# Mutating a minibinder against a nematode hydroxyisourate hydrolase

The target is the probable 5-hydroxyisourate hydrolase R09H10.3 from Caenorhabditis elegans.

Target sequence: AVPTASISAHVLDISGGSPAGGVQILAYIQQNDDWTKIGSEFTQDNGRVDWVSPDFTLIPGTYRLVYITEPYYKAKNVESFYPYVEVVFNIRDATQHYHVPLTLSPWGYSTYRGS

Starting binder: SREEEFLRAIERIFREYPEEGLVDALIDAGLAALREQGPEGFLAFRNALIRYAPGDEELKDAFHDRLEEVFESQ

All structures and outcomes here are computed, and none has been confirmed by experiment.

## Binder helix 4 and the target's C-terminal loop

Swapped into the starting design, H64M makes little difference to predicted binding. The binder finds no reliable placement with either side chain, so there are no contacts to compare, and H64 stays.

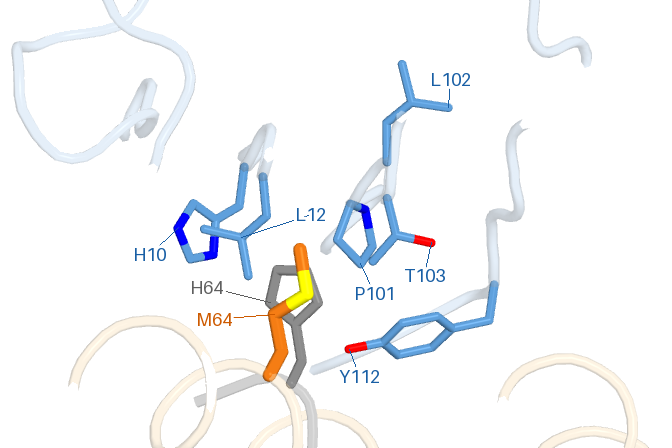
H64M, with the old side chain in gray, the new one in orange, and target H10, L12, T103 and Y112 among the residues in blue. In every panel, a dashed line is a polar contact in that particular model; the discussion ignores those that don't recur across predictions.

With K60L, the binder's predicted hold on the target tightens. A defined complex emerges, in which L60 lies against target Y112 and also makes a backbone hydrogen bond to it. Leucine probably offers the aromatic ring a better surface than a flexible, charged lysine does. This becomes the running best.

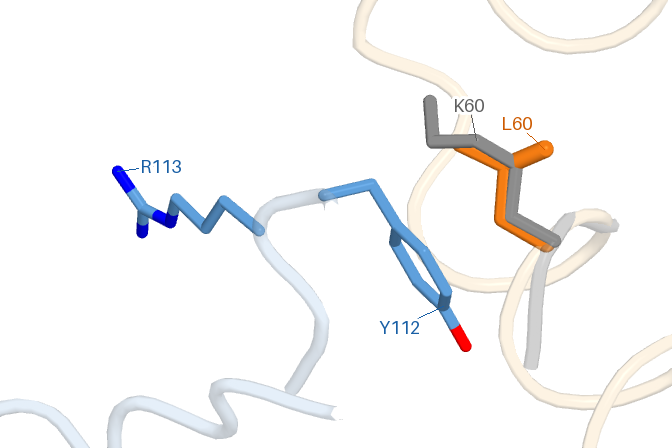
K60L beside target Y112 and R113.

In the modelled complex, the E57H variant binds less favorably than the running best. Binder E57 lies along target R113, G114 and S115, forming a salt bridge with the arginine. Histidine still touches R113 and G114 but gives up the bridge and S115, while contacts around target I14 rearrange. The lost charge pair is a likely cost, and the mutation is set aside.

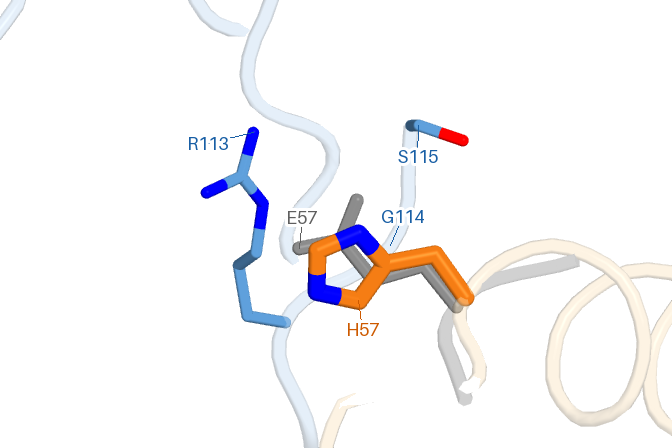
E57H alongside target R113, G114 and S115.

## Helices 3 and 4 across the target's strands

Following E57L/H64L, the complex is predicted to be less stable, and the binder no longer settles into a clear position. Leucine can replace neither the salt bridge from E57 to target R113 nor the hydrogen bond from H64 to target H10. Either loss could matter, and neither mutation is kept.

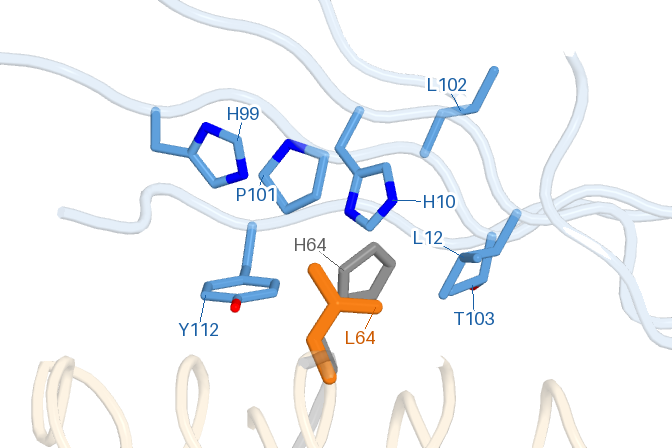
H64L with nearby target residues, including H10, L12, P101 and Y112.

I50F/E68N leaves the computed hold far looser than that of the running best, again without a dependable placement. Binder I50 had rested on target Y112, while E68 touched target L12, hydrogen-bonded to H10 and paired with R48. Phenylalanine may crowd the tyrosine, and the shorter, neutral asparagine cannot form the salt bridge. This step cannot separate the two, and both are discarded.

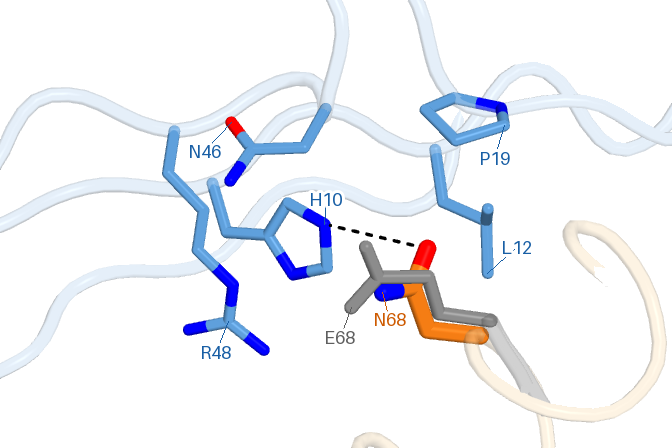
E68N near target H10, L12, P19, N46 and R48.

Introduced into the running best, R46Q/E57H/H64M/F71L greatly boosts predicted binding. On helix 3, Q46 keeps the arginine's hydrogen bond to target T103 and adds one to S110, though it leaves Y112. On helix 4, position 64 trades target H10, L12 and P101 for T103 and Y112, where a pliable methionine plausibly fits well. Binder L71 retains only target G17 from the phenylalanine's contacts, and H57 again lacks the salt bridge.

All four mutations go forward, and none can be singled out. H64M alone was neutral and E57H alone unfavorable in the earlier predictions, so either the other two drive the gain or the effects depend on context.

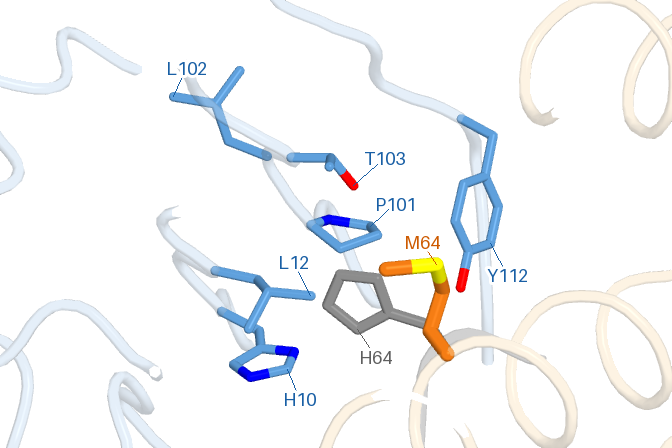
H64M amid target H10, L12, P101, L102, T103 and Y112.

With I27V/R51E/M64H/S73A, the modelled hold loosens. Of these positions, only 64 consistently touches the target. The restored histidine hydrogen-bonds to target H10 and T103, yet binder D61 loses its bond to target Y112, and binder E68 its salt bridge to target R48. The new polar contacts may not repay those losses, although the other three mutations could act through the binder's fold. The set is dropped.

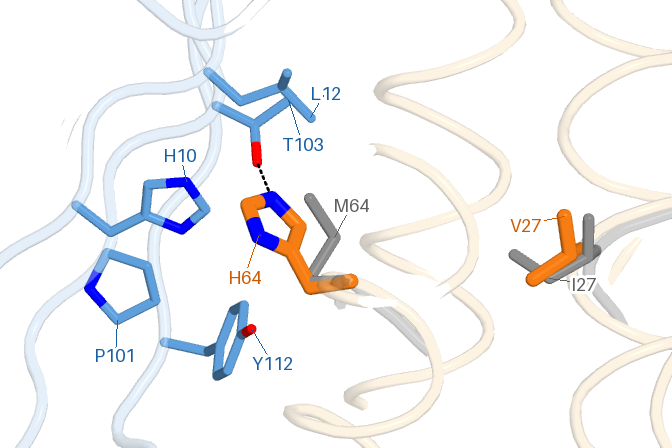
M64H and I27V, shown with target H10, L12, P101, T103 and Y112.

In simulations of the complex, the P39Y/E40Y/N47H/M64H variant binds far less favorably than the running best. Binder Y39 reaches target S105 and Y40 settles against target W107, but target S110 loses its hydrogen bonds from binder positions 46 and 47. Binder L34 and F42 also slip off target I14 and T103, respectively. The bulkier residues may unseat helix 3, with the return of H64 another possible contributor. None is retained.

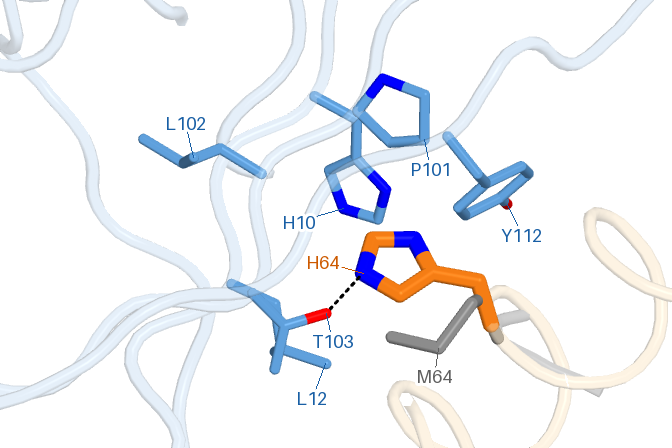
M64H facing target residues that include H10, L12, T103 and Y112.

## Along helix 4, from target P19 to S115

Following H57N/E72L, the predicted complex is about equally stable. Binder N57 touches target R113 and G114 just as histidine did, and L72 keeps target P19 while adding S18. Elsewhere, binder L43 gains target S110, but L67 leaves target L12 and E68 loses its bridge to target R48. Gains and losses may cancel, and the running best stands.

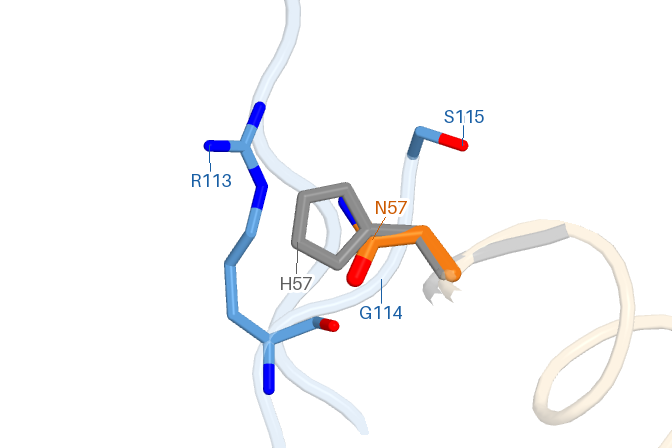
H57N next to target R113, G114 and S115.

M64F/E72A leaves the expected hold looser. Binder F64 contacts target L12 and Y112 but not T103, and A72 falls short of target P19. The backbone hydrogen bond between binder L60 and target Y112 disappears, as does the bridge from binder E68 to target R48. A rigid ring may fit less readily than methionine, though the shortening at 72 could also be responsible. Neither goes forward.

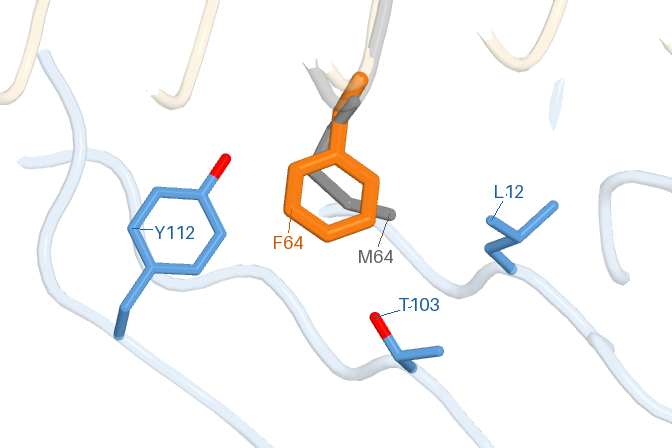
M64F with target L12, T103 and Y112.

Placed in the running best, F42W/L67M/L71H/E72F severely impairs predicted binding. Binder F72 spreads over target L12, I14, G17 and S18, but the other positions lose ground: W42 gives up target T103, M67 leaves target L12, and H71 only grazes target G17. A broad new aromatic contact apparently cannot make up for disturbed packing around it, and the set is rejected.

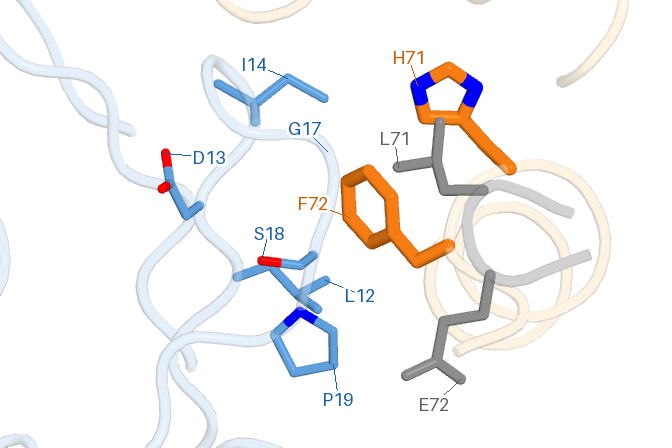
E72F and L71H by target L12, D13, I14, G17, S18 and P19.

With H57G/D61Y/M64Q/D65Y, the computed hold loosens sharply. Binder D61 had hydrogen-bonded to target Y112 and the backbone of S115, while D65 paired with target R48. The tyrosines preserve none of these bonds, although Y61 touches target H99 and S115. Binder Q64 hydrogen-bonds to target Y112 in place of methionine's packing, and G57 hardly reaches the target's loop. Losing the aspartates is a plausible cause, but glycine may also weaken the helix. All four are left behind.

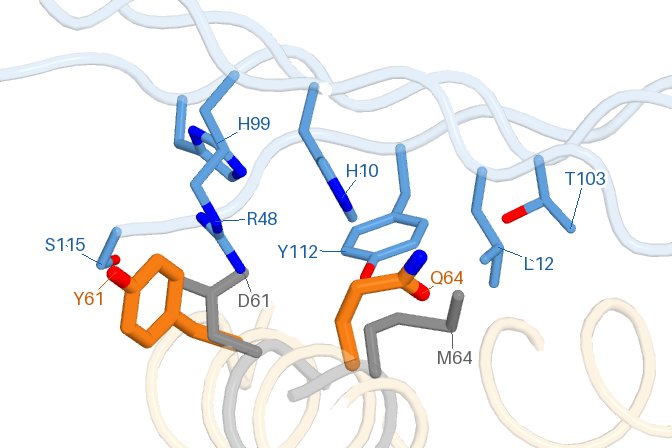
D61Y and M64Q among target residues including H10, R48, H99, Y112 and S115.

In the modelled complex, the I10V/E72L variant binds slightly more favorably than the running best, and both mutations are adopted. Binder position 10, on helix 1, has no lasting target contact before or after. L72 meets target P19 as glutamate did, perhaps matching its nonpolar ring better, while binder Q46 loses its bond to target S110. E72L brought no gain alongside H57N, however, and the contacts do not clearly explain this small improvement.

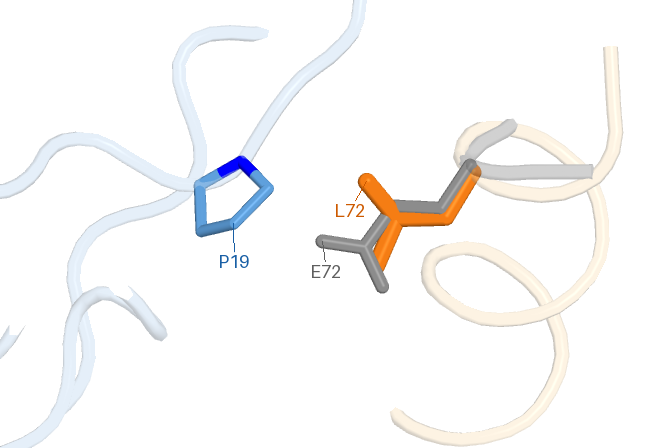
E72L against target P19.

## Helix 3 at target T103 and S110

Following Q46H, the complex is predicted to be about as stable as before. Histidine exchanges the hydrogen bond to target T103 for one to S110 and touches Y112. Meanwhile, binder E40 and N47 lose their bonds to target S105 and S110, respectively. This looks like an even trade, and Q46 stays.

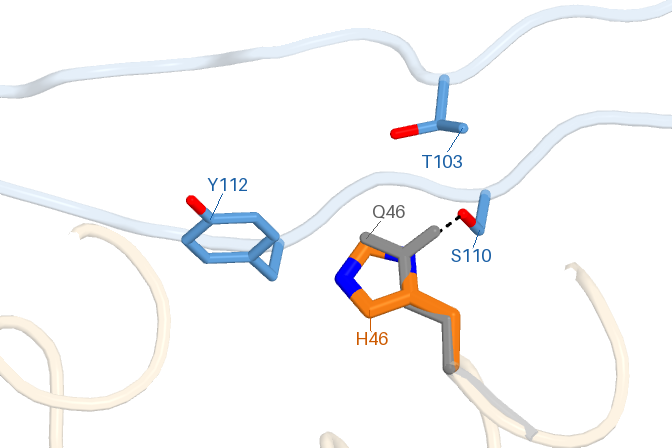
Q46H near target T103, S110 and Y112.

## What the target wants from a binder

The best design carries I10V/R46Q/E57H/K60L/H64M/F71L/E72L. It has a confidently modelled interface and is predicted to bind far better than the start.

Final binder: SREEEFLRAVERIFREYPEEGLVDALIDAGLAALREQGPEGFLAFQNALIRYAPGDHELLDAFMDRLEEVLLSQ

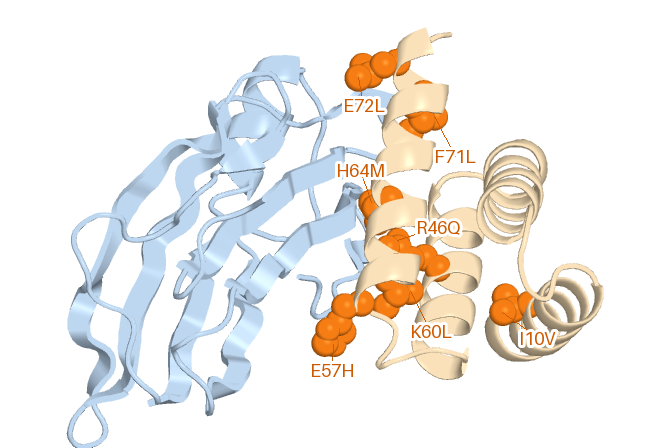
The whole final complex, with the target pale blue, the binder pale orange and side chains that differ from the start as orange spheres.

The predictions favor nonpolar side chains around target Y112, supplied by binder I50, L60 and M64. Leucine at 60 has the cleanest support, having helped on its own. Moderately sized hydrophobic residues extend the interface: binder L34 and F42 cover target I14, L43 lies over target T103 and G108 to S110, and L67, L71 and L72 line target L12, G17 and P19.

Around this packing, the favored designs keep acids at binder 65 and 68 for target R48, aspartate at binder 61 for target Y112 and S115, and hydrogen-bonding side chains at binder 40, 46 and 47 for target S105, T103 and S110. At binder 57, glutamate beats histidine in the only direct comparison, although the best design manages without that charge.

The predictions argue against removing the acids at binder 61, 65 and 68, or adding aromatic bulk at 39, 40, 42, 50, 64 or 72. Those mutations all came in groups, so the warning is firmer for the combinations than for any one position.